The binder covers a patch of loops, a helix and a little strand on a polymerase nucleotidyl transferase domain-containing protein from Bifidobacterium, where leucines and aromatic side chains lie among charged and polar ones. All structures and binding outcomes here are computed predictions, and none was measured.

Target: MLPYRGPFNPYLASDKDIEDLLLFTQRREILWNNFLRWRTEIKKMLGDSTFWVNGSFVTTKPDPEDIDVVVLVSFQAYKQANISNPSKLSALKTIFRQKRDGSKERVQPYGGLIDSFIVPCDNIDKDDVNLKYWDRQWSGINESKHYLSTSLSQKGFLEVR

Starting minibinder, 63 residues: MNKGFIPLSPKKIREMVRKVEKGEISEAAFLIFMMNLKEQGFSKAELERLTAIFKEQERKKAQ

The binder's helix 2 makes most of the contacts, with helix 1 and the N-terminal loop alongside. Each round edits the running best, initially this starting design. Edited residues always belong to the binder.

Q: Loop residue G4 grazes target P62, and I32 in helix 2 rests against target L21, L22 and L158. What do G4M and I32F do?

A: Predicted binding is much weaker. M4 reaches P62 and F32 adds target L2, but binder E39 loses its hydrogen bond to target T60. The ring may be too bulky for this leucine cluster, though either edit could be responsible.

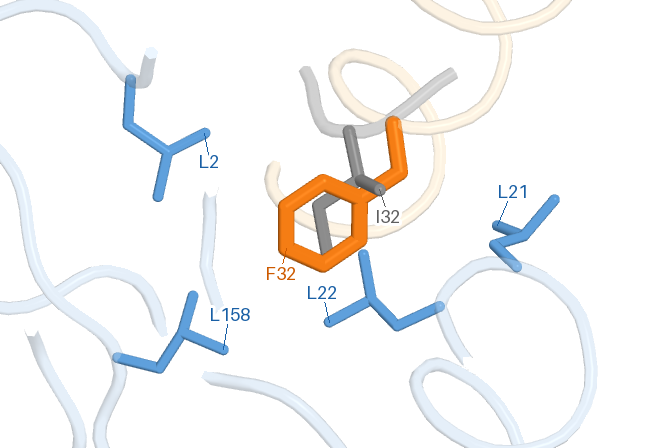
I32F among target L2, L21, L22 and L158, with the old side chain gray, the new one orange and target residues blue. These views use one predicted model apiece and draw its polar contacts as dashes; the text goes by what most predictions agree on, which may be fewer bonds.

Q: In helix 2, E27 forms a salt bridge with target R5 and touches Y11, while A29 meets target D17. How do E27G and A29G fare?

A: They are predicted to impair binding greatly. The binder can no longer be placed reliably. Glycine removes both side chains and may also loosen the helix.

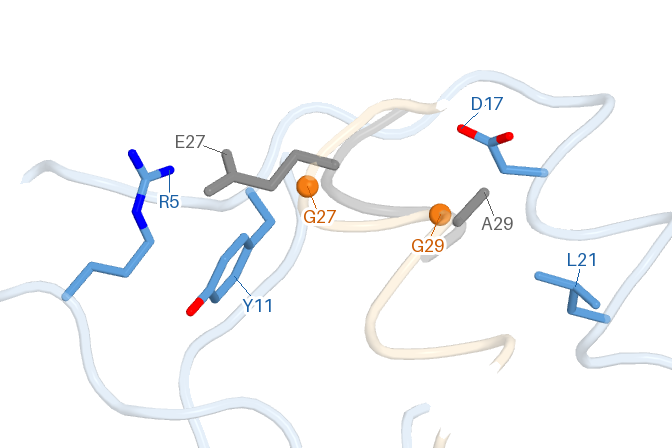
E27G and A29G beside target R5, Y11, D17 and L21.

Q: Loop residue F5 lies against target F24 and T60, and A28 in helix 2 against target Y11 and A13. What follows from F5W and A28K?

A: The variant scores far below the running best, with no dependable bound arrangement. Lysine may not fit where alanine sat, although the larger tryptophan could also interfere.

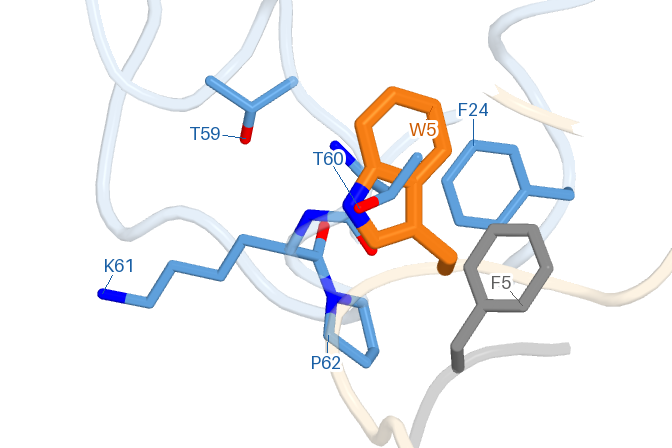
F5W laid onto the earlier design's pose, near target F24, T59, T60, K61 and P62.

Q: E39 in helix 2 hydrogen-bonds to target T60, whereas E48 in helix 3 has no lasting target contact. What about E39Q with E48L?

A: The modelled interaction gets much weaker. Q39 touches T60 without the hydrogen bond, binder F5 leaves T60, and L48 stays off the interface. These small shifts do not readily explain so large a drop.

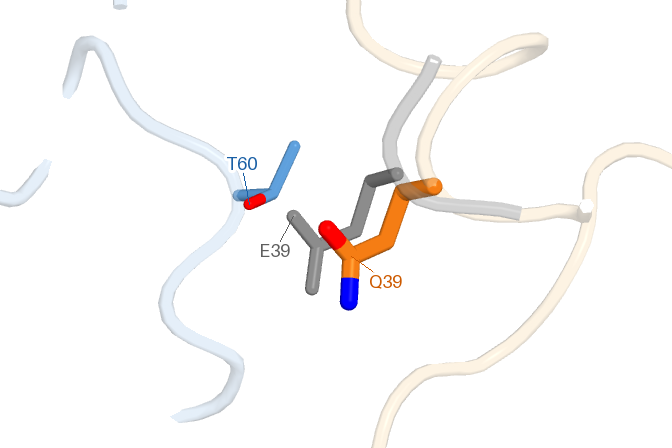
E39Q next to target T60.

Q: Loop residue P7 makes no steady contact, and F33 in helix 2 touches target L21. How does binding respond to P7F and F33L?

A: Predicted binding is stronger, and this becomes the running best. F7 settles against target F24 and T60, and L33 keeps L21, although binder F5 loses its contact with T60 and E39 its hydrogen bond. The new ring probably helps by burying nonpolar surface, but L33 may contribute too.

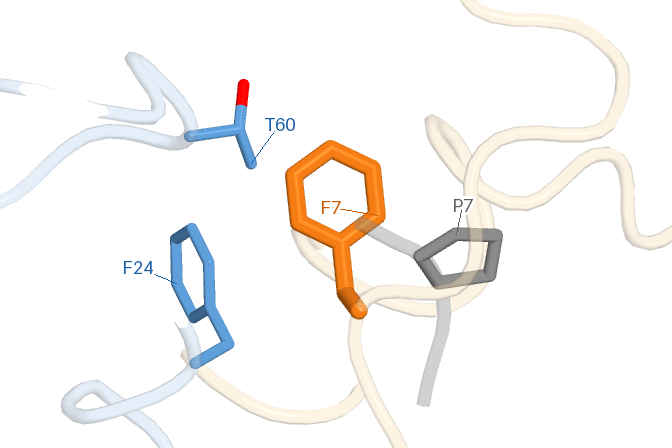
P7F with target F24 and T60.

Q: F7 now covers target F24 and T60, and E27 still meets target R5 and Y11. What happens with F7P and E27Q?

A: The design is predicted to bind far worse. P7 gives up the ring's contacts, Q27 keeps Y11 without the salt bridge, and binder L8 slips off target L21. Losing a nonpolar contact and a charge pair together is the likely cost.

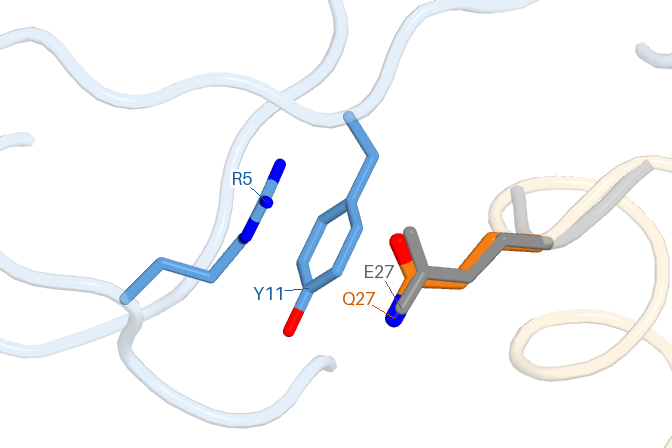
E27Q beside target R5 and Y11.

Q: S26, in the loop before helix 2, hydrogen-bonds to target D17. What if S26Q accompanies F7I, which replaces the ring on target F24 and T60?

A: The pair is predicted to impair binding. I7 retains both partners, but Q26 makes no steady contact. Serine's short reach may suit D17, and isoleucine may cover less surface than the ring.

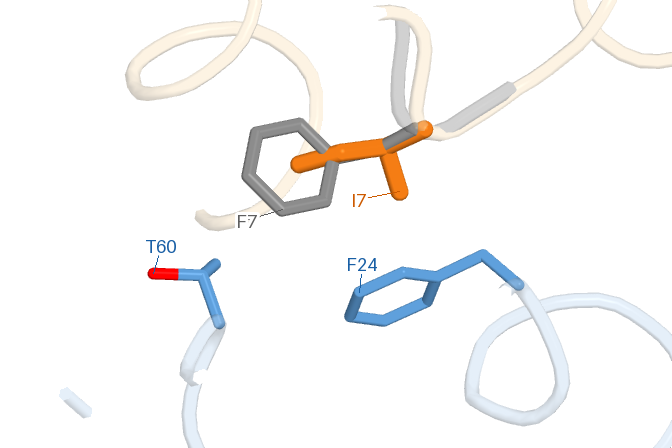
F7I against target F24 and T60.

Q: M16 in helix 1 touches target D20 and L21, and A29 faces target D17. Where do M16Q and A29V lead?

A: Predicted binding is far weaker, and the binder's position becomes uncertain. Branched valine may crowd D17 and suits a helix less than alanine does, though this round cannot separate the edits.

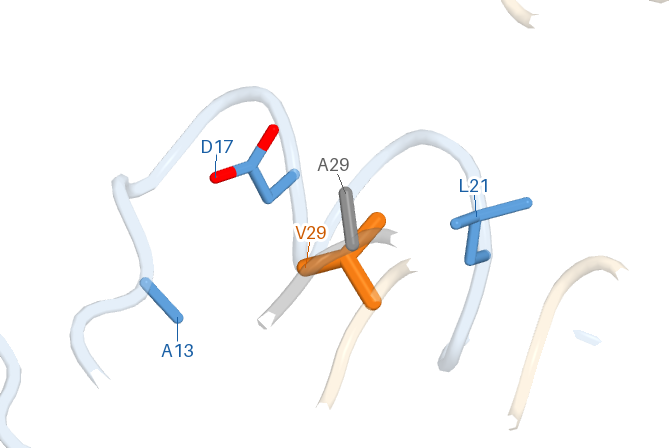
A29V near target A13, D17 and L21.

Q: In helix 2, L33 touches target L21, and N36 hydrogen-bonds to that leucine's backbone. What comes of L33Q and N36D?

A: The variant scores well below the running best and yields no trustworthy pose. Polarity and charge are probably costly beside L21, and aspartate lacks asparagine's hydrogen-bond donor.

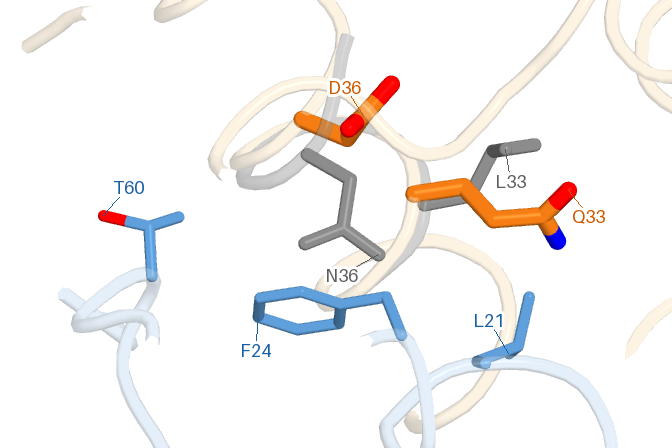
L33Q and N36D with target L21, F24 and T60.

Q: Loop residue L8 leans on target L21, whose backbone bonds with binder N36. How do L8K and N36L compare?

A: Predicted binding is about the same, so neither edit is kept. K8 forms a salt bridge with target E29 and L36 contacts target L21 and F24. Binder I6 also reaches F24, but F7 loses both its partners. Gains and losses plausibly cancel.

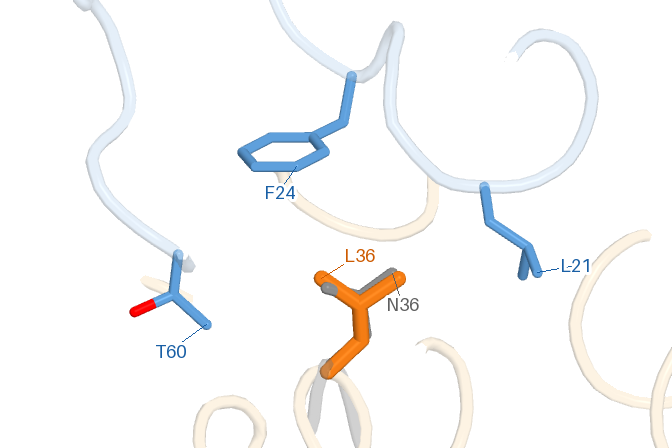
N36L beside target L21, F24 and T60.

Q: F5 now only brushes target F24 and P62, while E27 engages target R5 and Y11. What is the effect of F5Y and E27D?

A: The modelled interaction gets weaker. Y5 rests on F24 and hydrogen-bonds to its backbone, but D27 loses both partners. Aspartate keeps the charge yet seems too short to reach R5.

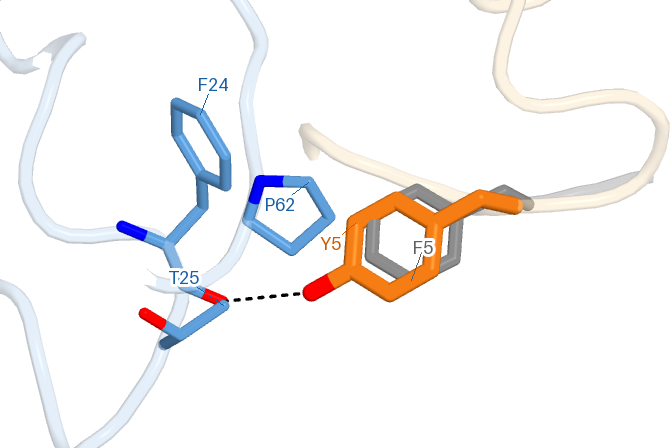
F5Y near target F24, T25 and P62.

Q: M16 lies over target D20 and L21, and N36 bonds to the L21 backbone. What do M16F and N36L bring?

A: They are predicted to improve binding, and both enter the running best. F16 keeps methionine's partners, and L36 trades the hydrogen bond for contact with target L21 and F24. Binder K12 loses its salt bridge to D20, binder E15 no longer sits near that like charge, and L33 draws back from L21. Fuller nonpolar coverage is a likely reason, though neither edit is tested alone.

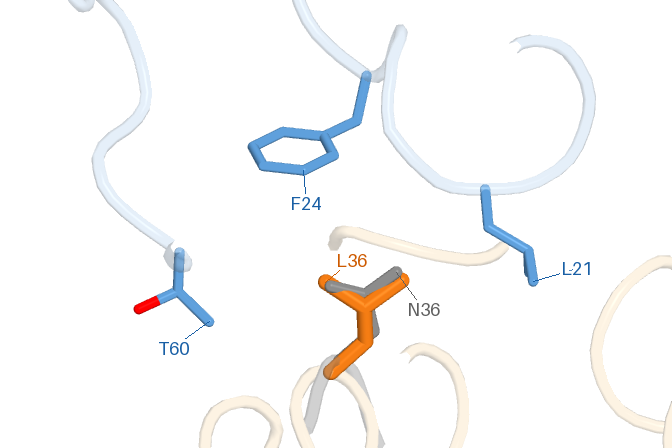
N36L with target L21, F24 and T60.

Q: Along helix 2, A28 meets target Y11 and A13, and M35 meets target M1, T59 and T60. How do A28L and M35H turn out?

A: The design is predicted to bind worse. L28 adds target L2 and L158, while H35 hydrogen-bonds to the M1 backbone but leaves both threonines. Binder S26 and E27 lose their contacts, suggesting that leucine props this end of the helix away.

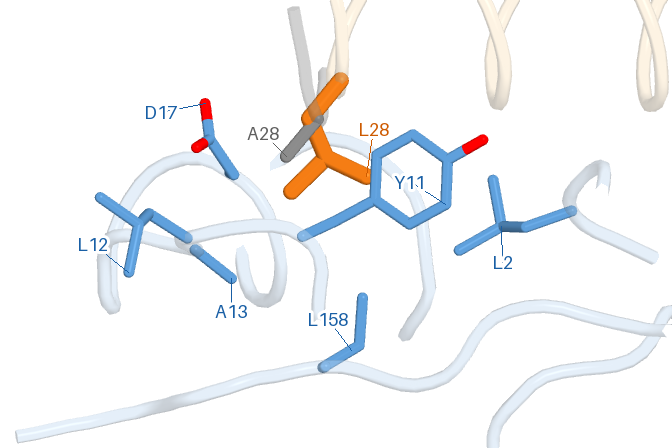
A28L amid target L2, Y11, L12, A13, D17 and L158.

Q: With A28 against target Y11 and A13, and L36 against target L21 and F24, what results from A28E and L36M?

A: Predicted binding is much weaker, and no reliable complex emerges. Glutamate may be both too large and repelled by nearby target D17, although a cost from M36 cannot be excluded.

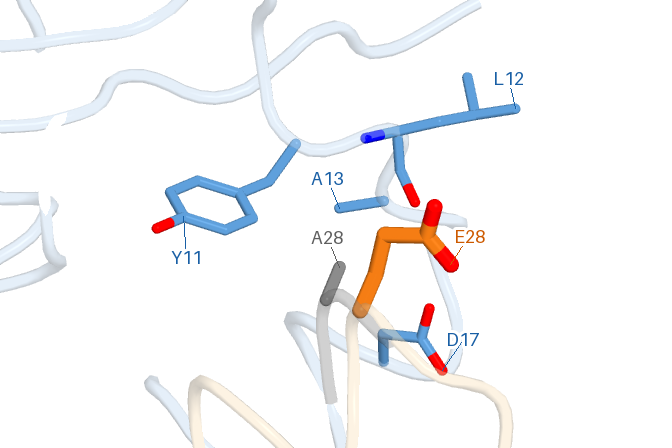
A28E near target Y11, L12, A13 and D17.

Q: F7 contacts target F24 and T60, and L31 in helix 2 contacts target P3 and Y11. What do F7H and L31I change?

A: The variant scores level with the running best, which stays. H7 keeps both partners and hydrogen-bonds to the T60 backbone, I31 adds target L2, and binder M35 reaches target V58. Both replacements appear to preserve the fit.

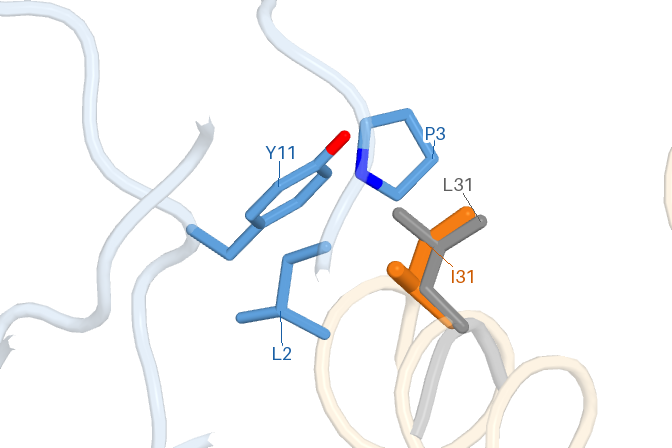
L31I beside target L2, P3 and Y11.

Q: F5 now sits on target F24 and P62, and F7 on target F24 and T60. How do F5V and F7Y perform?

A: The modelled interaction is essentially unchanged, and the edits are not carried forward. Both positions keep their partners, and binder Y7 and N2 hydrogen-bond to the T60 backbone, while L8 leaves target L21. The new bonds may merely replace bonds to water.

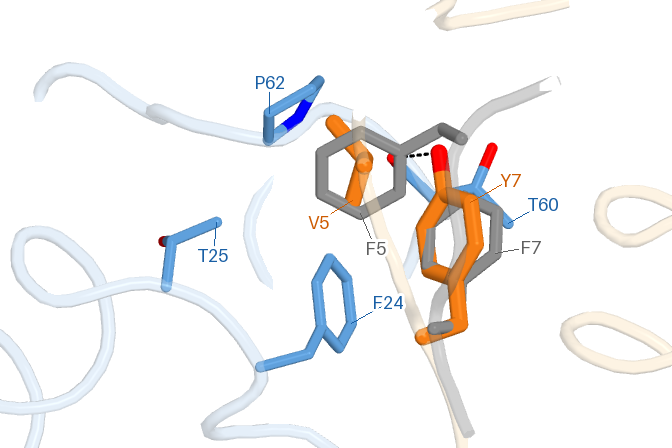
F5V and F7Y with target F24, T25, T60 and P62.

Q: I32 nestles among target L21, L22 and L158, and E39 touches target T60. What happens with I32T and E39L?

A: They are predicted to impair binding severely. T32 loses L158, while L39 still touches T60. A smaller, polar side chain among leucines is a plausible cause, but removing the glutamate may matter too.

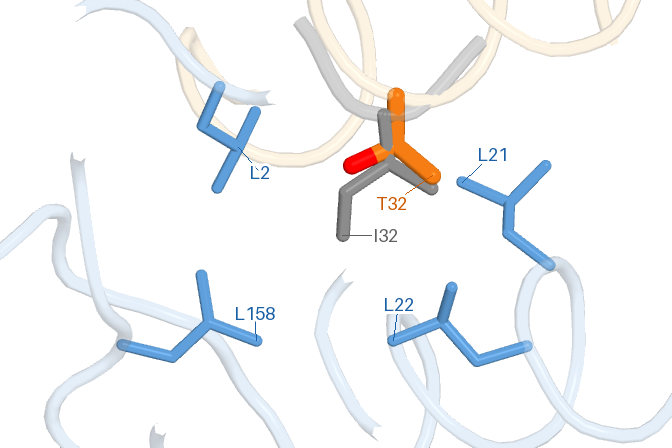
I32T among target L2, L21, L22 and L158.

Q: F16 covers target D20 and L21, and L33 only skims L21. Where do F16Q and L33F leave the design?

A: Predicted binding holds roughly steady, and the running best remains. Both new side chains touch L21, and binder K19 gains a salt bridge with D20. The ring at 33 may compensate for the one lost at 16. This tolerance of Q16 also hints that valine was the trouble in the earlier M16Q and A29V round.

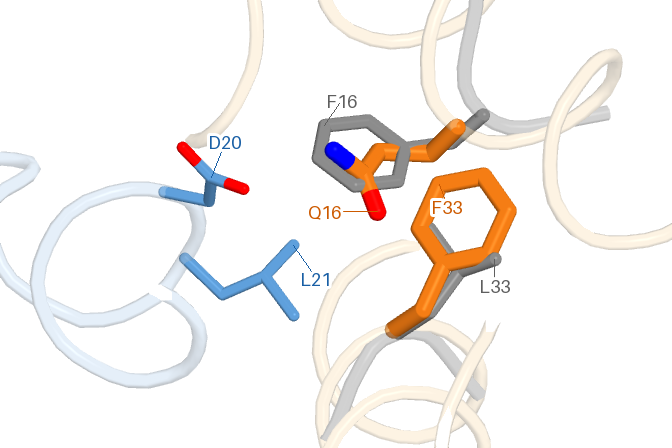
F16Q and L33F beside target D20 and L21.

The best design overall carries P7F, M16F, F33L and N36L. It is predicted to bind far better than the start, with a confidently modelled interface.

Final sequence: MNKGFIFLSPKKIREFVRKVEKGEISEAAFLILMMLLKEQGFSKAELERLTAIFKEQERKKAQ

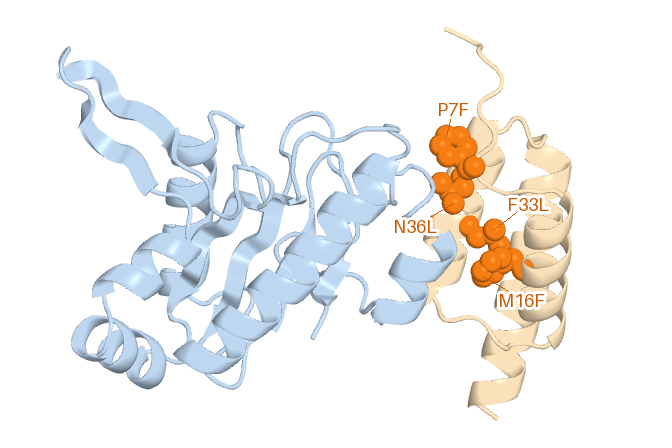
The final complex, with the target pale blue, the binder pale orange and side chains that differ from the start as orange spheres.

The predictions favor a binder that covers target L21, L22, F24 and L158 with nonpolar side chains. Isoleucine at 32 sits in the leucine cluster, supported by leucine at 36, phenylalanine at 16 or 33, and a ring at 7 over target F24 and T60. Leucine or isoleucine serves at 31, and methionine at 35 spans target M1, T59 and T60. Around the start of helix 2, they favor serine at 26 for target D17, glutamate at 27 for target R5, and alanines at 28 and 29.

Because the edits come in pairs, single-position lessons remain inferences. The predictions argue against bulk at 28, glycine or valine at 29, an aromatic or polar residue at 32, shortening or neutralizing E27, replacing E39, and pairing a polar 33 with an acidic 36.